# Reading a minibinder interface with a Corynebacterium DUF3558 protein

The target, a DUF3558 domain-containing protein: MLVASASIILAACQTPPPQPGDGQDESAASTPTAQSTEQAVSEDQSSATANTDGSPIIFDPVEAGKNLPDPCLELSEETMNRIGFTGEFQRFTYGLDDELLGKGISCDLDLIEDTRLEVTTFGFYTDNVSKEFIKKQGFFIRDVPESKVPNAYFYTFSPRNQSRCFIGAHTPRGRLGLVASGPTTWTWEESCPLALKYFDKTYTATDGFTWLKSSPDKYERNNR

The starting 63-residue minibinder: GYEVVEVEKVDENIYLVILLDLNYKDPKYERYKVQVLVLVKDKDGKDKFIILPIFVIYRPKKQ

Structure prediction before any mutation:
């Protein structure tokens, strides 16, 4: 009974919403969980992480925290496999509903190969934590202009442990991040390129984080 | 469940709480949940811990 890790993963992975590519955002939008931050008529985003002029997305932490995307439940097993993950996951939620900061969902994943041999782990994170907060805390490593993801940046929560590296970007639904962790002998020269690799693969496999753009229904409704 | 096995202060305002996953059974590895706690001030100026991420790590079992 306590060895039920596969059952939740199977259920979530077997019936994923059609997140990659389209329609599921439209289906979720019929139950509006909208951030009501309204953007002007000319606010066609060039991507989920950049305004039309290329500037970073700014999200409202309170509204993002109420409607955080859930990569564990919203990304199909097929999409996870295309990225390179097994589709099995461990999901955690944290933070309280009335928190202005510190709400998040984590989705910890394994690669299809090498994970046990290298003790390598990966996770998606969505939260309401801004790049500015990261910089204030001393967690910022650098911007990542070489990423396919506009306005991506590397960050850490353990500056003295470089075996793990986070990469993230702001979306209208909050911050999306990915962590890559490896053996304790790794530096950021190993962990950060790995995080970048899988962040880029996710961007490609999800058609540019389409499910994280302002929900067409949410932003088009404007009256949330 | 989980059992706290380690609390590590990694910076002035940052703690890692490492919890052993008691339900994970594998002949080679133990699985841990790691909570990152950051000490911040709330709107009233009082100290408060927030959890920024929770992530998983694996460690080889000791022989």
């Amino acid at each position: 009974m306590l060895v039920a890790s596969a059952s939740i993963i199977l259920a979530a992975c077997q019936t994923p919403p059609p997140q990659p590519g389209d329609g599921q955002d439209e289906s979720a939008a019929s139950t509006p969980t909208a951030q009501s931050t309204e953007q002007a008529v000319s606010e066609d985003q060039s991507s989920a992480t950049a305004n039309t002029d290329g500037s970073p997305i700014i999200f409202d932490p309170v509204e993002a925290g109420k409607n955080l995307p859930d990569p564990c439940l919203e990304l199909s097993e097929e999409t996870m496999n295309r990225i390179g993950f097994t589709g099995e996951f461990q999901r955690f939620t944290y933070g309280l509903d009335d928190e202005l900061l510190g709400k998040g969902i984590s989705c910890d994943l394994d690669l299809i190969e090498d994970t046990r041999l290298e003790v390598t782990t990966f996770g998606f994170y969505t939260d309401n934590v801004s790049k500015e907060f990261i910089k204030k805390q001393g967690f910022f490593i650098r911007d990542v202009p070489e990423s396919k993801v506009p306005n991506a940046y590397f960050y850490t929560f353990s500056p003295r442990n470089q075996s793990r590296c986070f990469i993230g970007a702001h979306t209208p639904r909050g911050r999306l991040g990915l962590v890559a962790s490896g053996p304790t002998t790794w530096t950021w020269e190993e962990s950060c390129p790995l995080a970048l690799k899988y962040f880029d693969k996710t961007y490609t496999a999800t058609d540019g984080f389409t499910w994280l753009k302002s929900s067409p229904d949410k932003y088009e409704r404007n009256n949330r | 469940g989980y059992e706290v096995v380690e609390v590590e202060k990694v910076d002035e305002n940052i703690y890692l709480v490492i919890l052993l996953d008691l339900n994970y059974k594998d002949p080679k590895y133990e699985r841990y949940k790691v909570q990152v706690l950051v000490l911040v001030k709330d709107k009233d100026g009082k100290d408060k811990f927030i959890i920024l991420p929770i992530f998983v790590i694996y460690r080889p079992k000791k022989q």

The site centers on the target's strands and is rich in aromatic residues, including Phe92, Tyr94, Tyr125 and Phe166, with Phe133 in a helix and Phe139 and Phe157 in loops. All structures and outcomes here are computed predictions, not measurements. Below, residues belong to the binder unless assigned to the target.

## p.Lys33Tyr

Lys33, in strand 3, lies against target Phe92. Does an aromatic ring make a better partner?

Result: The candidate ranks lower and is dropped. No reliable binding arrangement is predicted, so contacts cannot explain why.

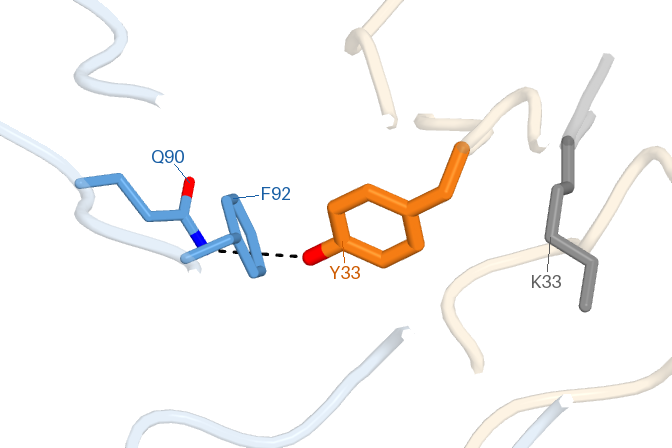
Mutation p.Lys33Tyr, with the old side chain gray, the new one orange, and target Gln90 and Phe92 blue. Throughout, dashed lines are the polar contacts of just the one model drawn; the text goes by what most predictions agree on, which may be fewer bonds.

## p.Ile14Val

Ile14, in strand 2, rests on target Phe139. What happens with one carbon fewer?

Result: Valine ranks higher, giving the best design so far. It still meets target Phe139, but the binder shifts: Pro53 reaches target Tyr94, and Val56 reaches target Gln90, which loses its hydrogen bond with Arg31. The benefit may come from this repositioning.

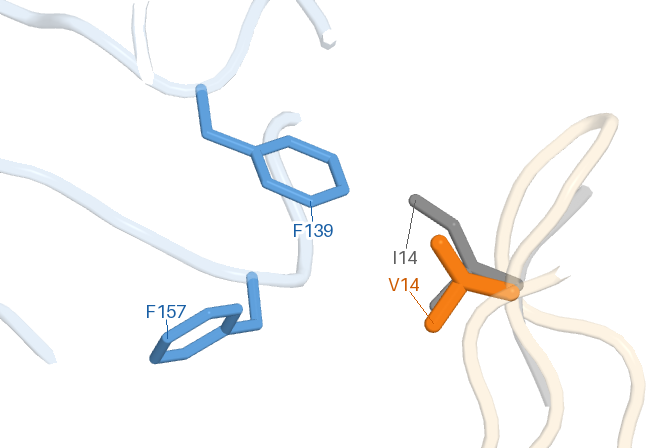
Mutation p.Ile14Val near target Phe139 and Phe157, with the old binder overlaid on the new pose.

## p.Pro53Ile

Pro53, in strand 4, sits among target Tyr94, Tyr125, Phe157 and Phe166. How does a branched side chain fare there?

Result: The ranking is about the same, so proline stays. Isoleucine keeps these partners except target Tyr94, and contact gains and losses elsewhere may cancel out.

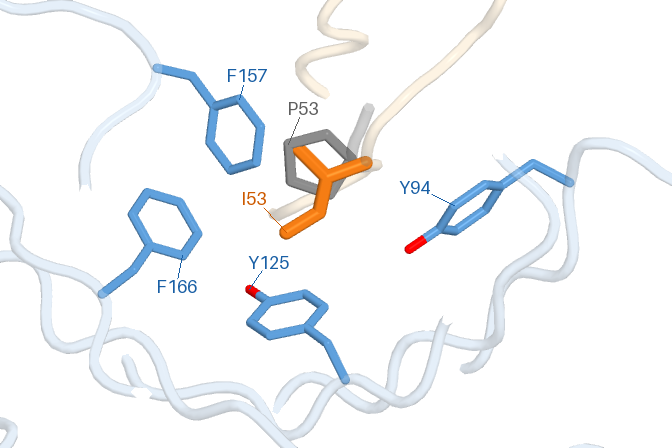
Mutation p.Pro53Ile among target Tyr94, Tyr125, Phe157 and Phe166.

## p.Phe49Tyr

Phe49, in strand 4, makes no consistent contact with the target. Does adding a hydroxyl matter?

Result: This candidate ranks far lower and is discarded. Its placement is uncertain, leaving no contacts to interpret; an effect on the binder's own fold is one possibility.

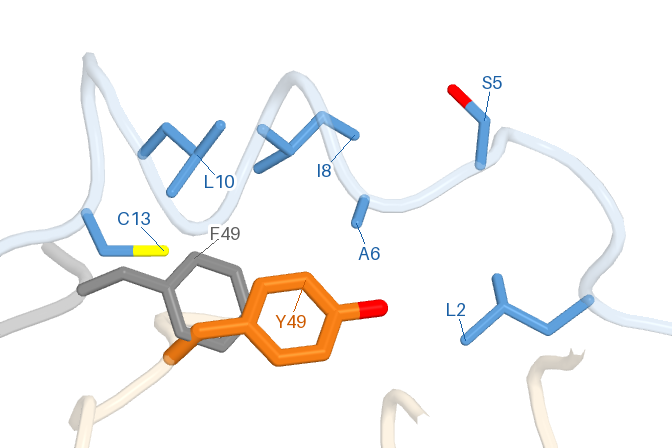
Mutation p.Phe49Tyr with target Leu2, Ile8 and Leu10.

## p.Val56Ile

Val56, in strand 4, touches target Gln90, Phe92 and Asp108, while its backbone hydrogen-bonds to target Asp108 and Thr121. What does an extra carbon do?

Result: The two rank about level, and valine remains. Isoleucine loses target Gln90 but preserves the backbone bonds, which may matter more.

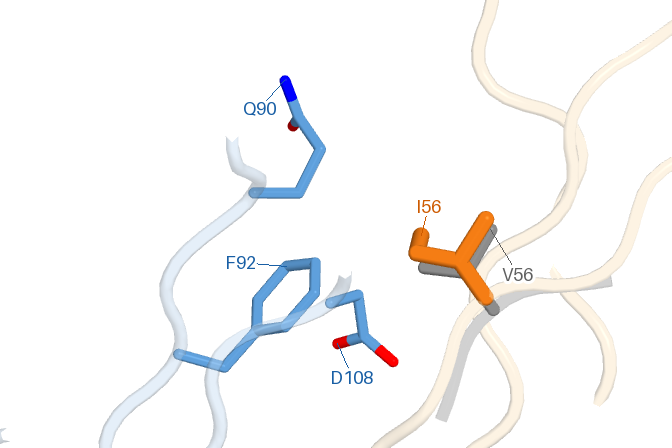
Mutation p.Val56Ile beside target Gln90, Phe92 and Asp108.

## p.Glu8Asp/p.Asp21Pro/p.Pro60Leu

Glu8 (strand 1) has no lasting target contact, Asp21 (strand 2) grazes target Gln90, and Pro60 (strand 4) brushes target Val119. What follows from changing all three?

Result: The combination ranks far lower, with no dependable pose, and is set aside. Proline could disrupt strand 2, but no single mutation can be blamed.

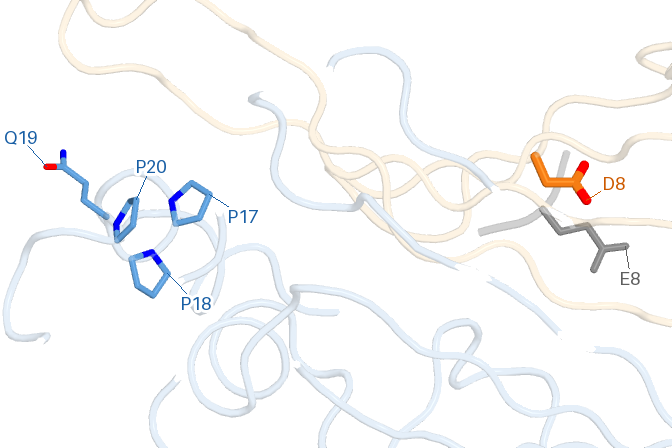
Mutation p.Glu8Asp with target Pro17, Pro18, Gln19 and Pro20.

## p.Val14Ile/p.Val38Met/p.Pro53Met

Val14 and Val38 (strand 3) both touch target Phe139, while Pro53 meets target Tyr94, Tyr125, Phe157 and Phe166. How do three larger side chains compare?

Result: Together they rank higher, and all carry forward. Ile14 keeps target Phe139, Met38 moves to target Phe133 and Gln137, and Met53 contacts target Tyr125, Phe157 and Phe166. Flexible methionines plausibly mold to these rings, though this candidate cannot apportion credit.

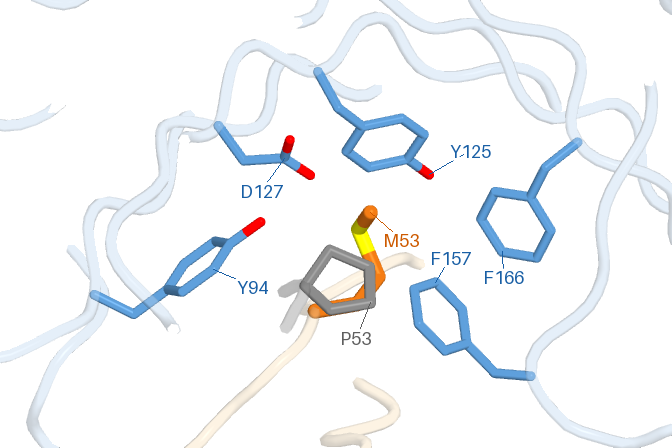
Mutation p.Pro53Met among target Tyr94, Tyr125, Phe157 and Phe166.

## p.Asp11Ala

Asp11, in strand 1, only skims target Gln137 and Phe139. What if its carboxylate is removed?

Result: Alanine ranks far higher and joins the best design so far. It settles against target Phe139 as the binder shifts, bringing Val10 to target Phe157, Ile14 to target Gln137 and Tyr29 to target Val119. A charge probably suits this nonpolar patch poorly.

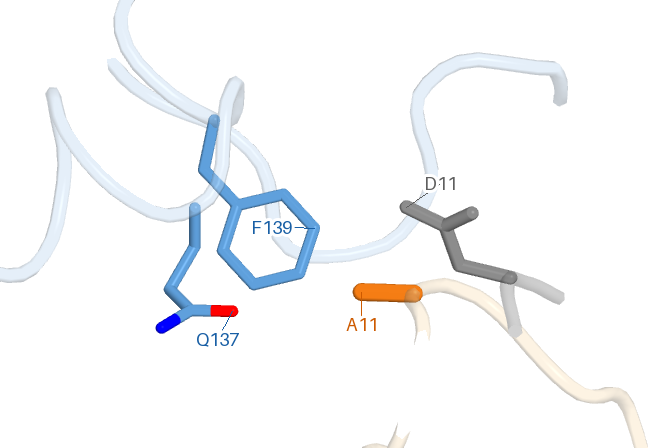
Mutation p.Asp11Ala beside target Gln137 and Phe139.

## p.Met53Pro

Met53 lies against target Tyr125, Phe157 and Phe166. How does the original proline do in this setting?

Result: It ranks far lower, so methionine stays. Proline misses target Phe166, and Pro60 loses target Val119. Methionine's reach likely matters here, but context seems important: proline and isoleucine both reach target Phe166 in earlier candidates.

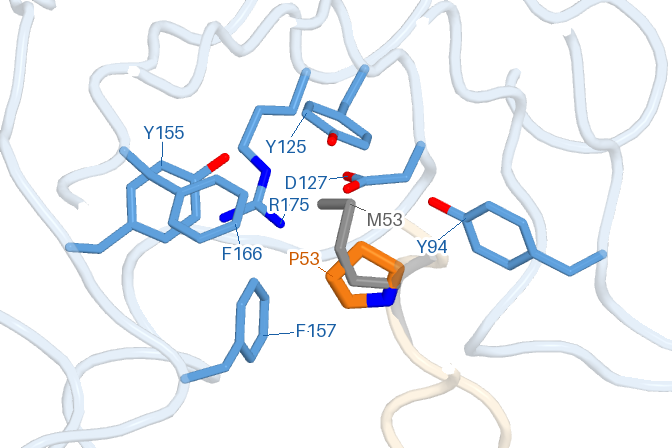
Mutation p.Met53Pro among target Tyr125, Phe157 and Phe166.

## p.Asp21Asn

Asp21 makes only glancing contact with target Gln90. Does neutralizing it change anything?

Result: The ranking hardly moves, and aspartate is retained. Asparagine is equally peripheral, suggesting that charge matters little here. Val56 loses its backbone bond to target Thr121 without evident cost.

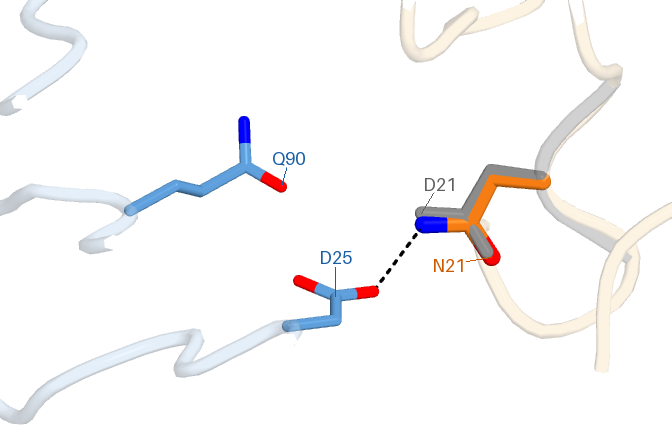
Mutation p.Asp21Asn near target Asp25 and Gln90, with the old binder overlaid on the new pose.

## p.Ala11Gly

Ala11 rests its methyl group on target Phe139. What happens without it?

Result: Glycine ranks about the same, and alanine stays. Glycine makes no steady contact, so the earlier gain probably owes more to removing aspartate than to alanine's packing.

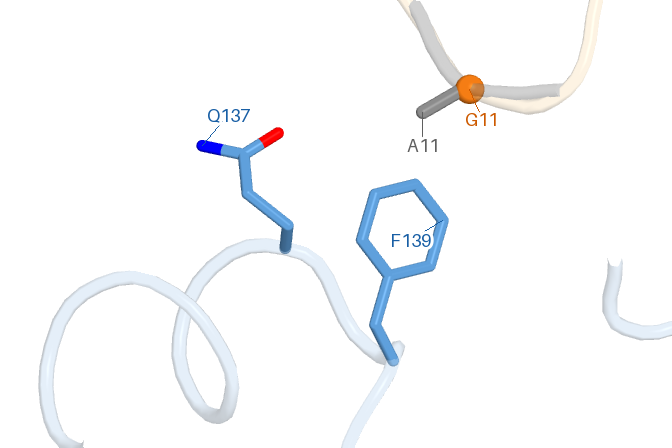
Mutation p.Ala11Gly beside target Gln137 and Phe139.

## p.Leu52Ala

Leu52, in strand 4, contacts target Phe133 and Phe157. How does a smaller side chain fare?

Result: The candidate ranks far lower and is rejected. Alanine merely grazes target Tyr94, and Ile14 loses target Gln137. Leucine's bulk is probably needed to span the two phenylalanines.

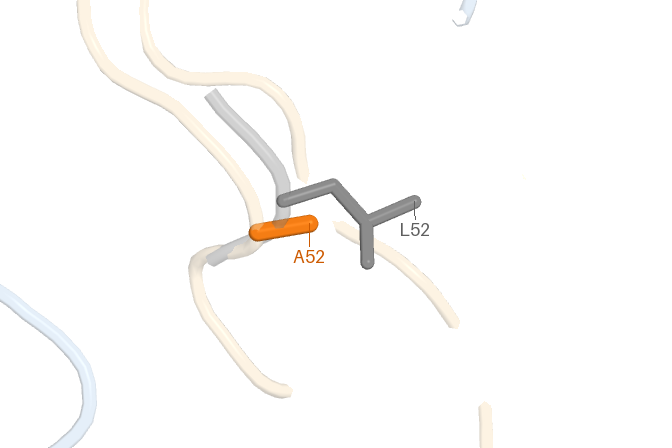
Mutation p.Leu52Ala, with the old binder overlaid on the new pose and no target residue close enough to draw.

## p.Ile57Asn

Ile57, in strand 4, lightly touches target Thr121, Arg164 and Ser181. Do these polar neighbors favor an amide?

Result: The rank is essentially unchanged, so isoleucine remains. Asparagine hydrogen-bonds to target Thr120 and Thr121, but Tyr29 and Pro60 lose target Val119, and Tyr58 loses target Thr121. Lost packing may offset the new bonds.

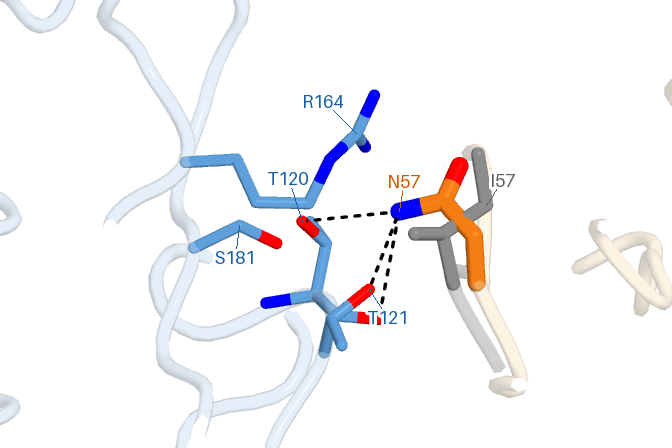
Mutation p.Ile57Asn near target Thr120, Thr121, Arg164 and Ser181.

## p.Leu16Tyr

Leu16, in strand 2, just reaches target Phe157, Ser158 and Arg164. What does a longer, aromatic side chain do?

Result: Tyrosine ranks lower and is not kept. Its contacts stay marginal. Despite new hydrogen bonds elsewhere, Val10, Ile14 and Leu52 lose target Phe157, Gln137 and Phe133, respectively, suggesting that the ring disturbs the surrounding fit.

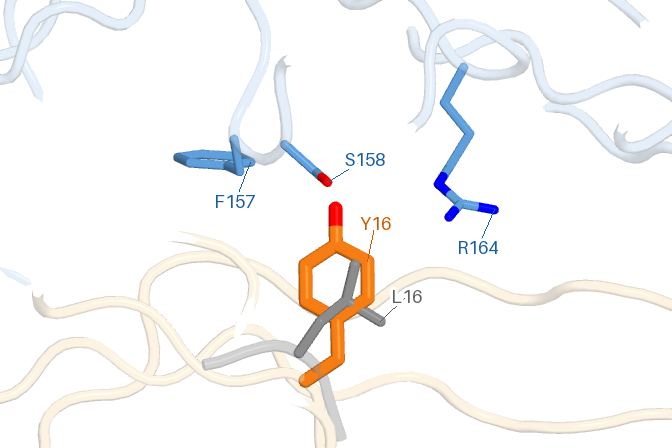
Mutation p.Leu16Tyr near target Phe157, Ser158 and Arg164, with the old binder overlaid on the new pose.

## p.Val56Pro

Val56 now sits against target Phe92 and Asp108, with backbone bonds to target Asp108 and Thr121. Does a rigid ring suit this position?

Result: Proline ranks lower, leaving valine in place. It still touches target Asp108 but loses target Phe92 and both bonds. Its missing backbone NH and restricted geometry are likely causes, since isoleucine is tolerated.

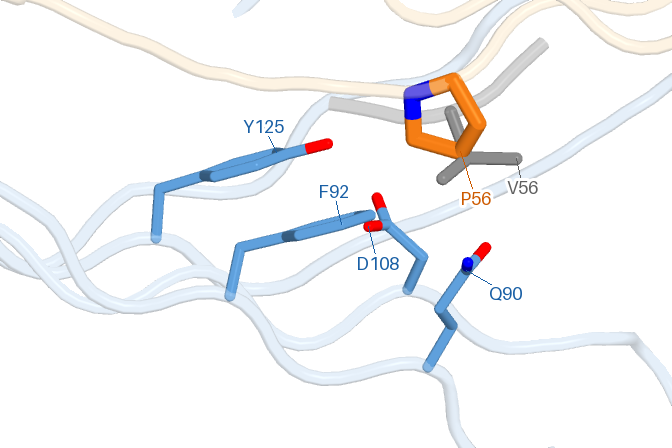
Mutation p.Val56Pro beside target Gln90, Phe92, Asp108 and Tyr125.

## The overall best design

The best design carries p.Asp11Ala/p.Val38Met/p.Pro53Met. It ranks far higher than the start, with a confidently predicted interface.

Its sequence: GYEVVEVEKVAENIYLVILLDLNYKDPKYERYKVQVLMLVKDKDGKDKFIILMIFVIYRPKKQ

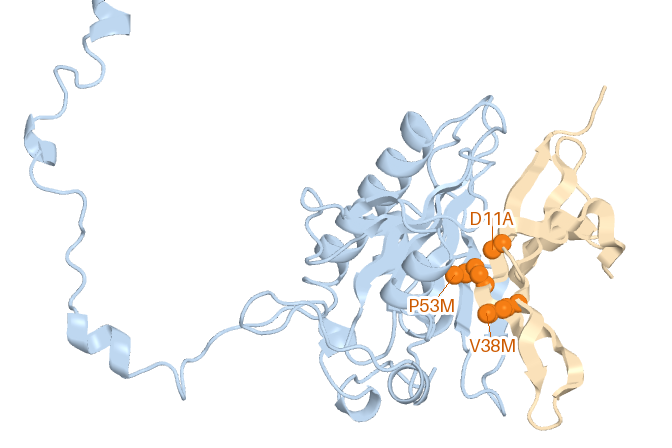
The whole final complex, with the target pale blue, the binder pale orange and side chains that differ from the start as orange spheres.

## What this target wants

The predictions favor a hydrophobic strand 4 laid across the target's aromatic surface. Leu52 supplies bulk against target Phe133 and Phe157, and the long, flexible Met53 reaches target Tyr125, Phe157 and Phe166. Ile54 and Phe55 extend this packing, although neither is varied here. Position 56 suits valine or isoleucine, which leave the backbone free to hydrogen-bond.

Beside target Phe139, the predictions favor a small, uncharged residue at position 11. Nonpolar residues at 14 and 38 cover the adjoining patch, though Met38's own contribution is untested.

Changes to avoid include aspartate at 11, alanine at 52, proline at 53 or 56, and tyrosine at 16, 33 or 49. Extra hydrogen bonds bring no predicted advantage in the candidates that lose packing while gaining them at position 57 or after changing position 16.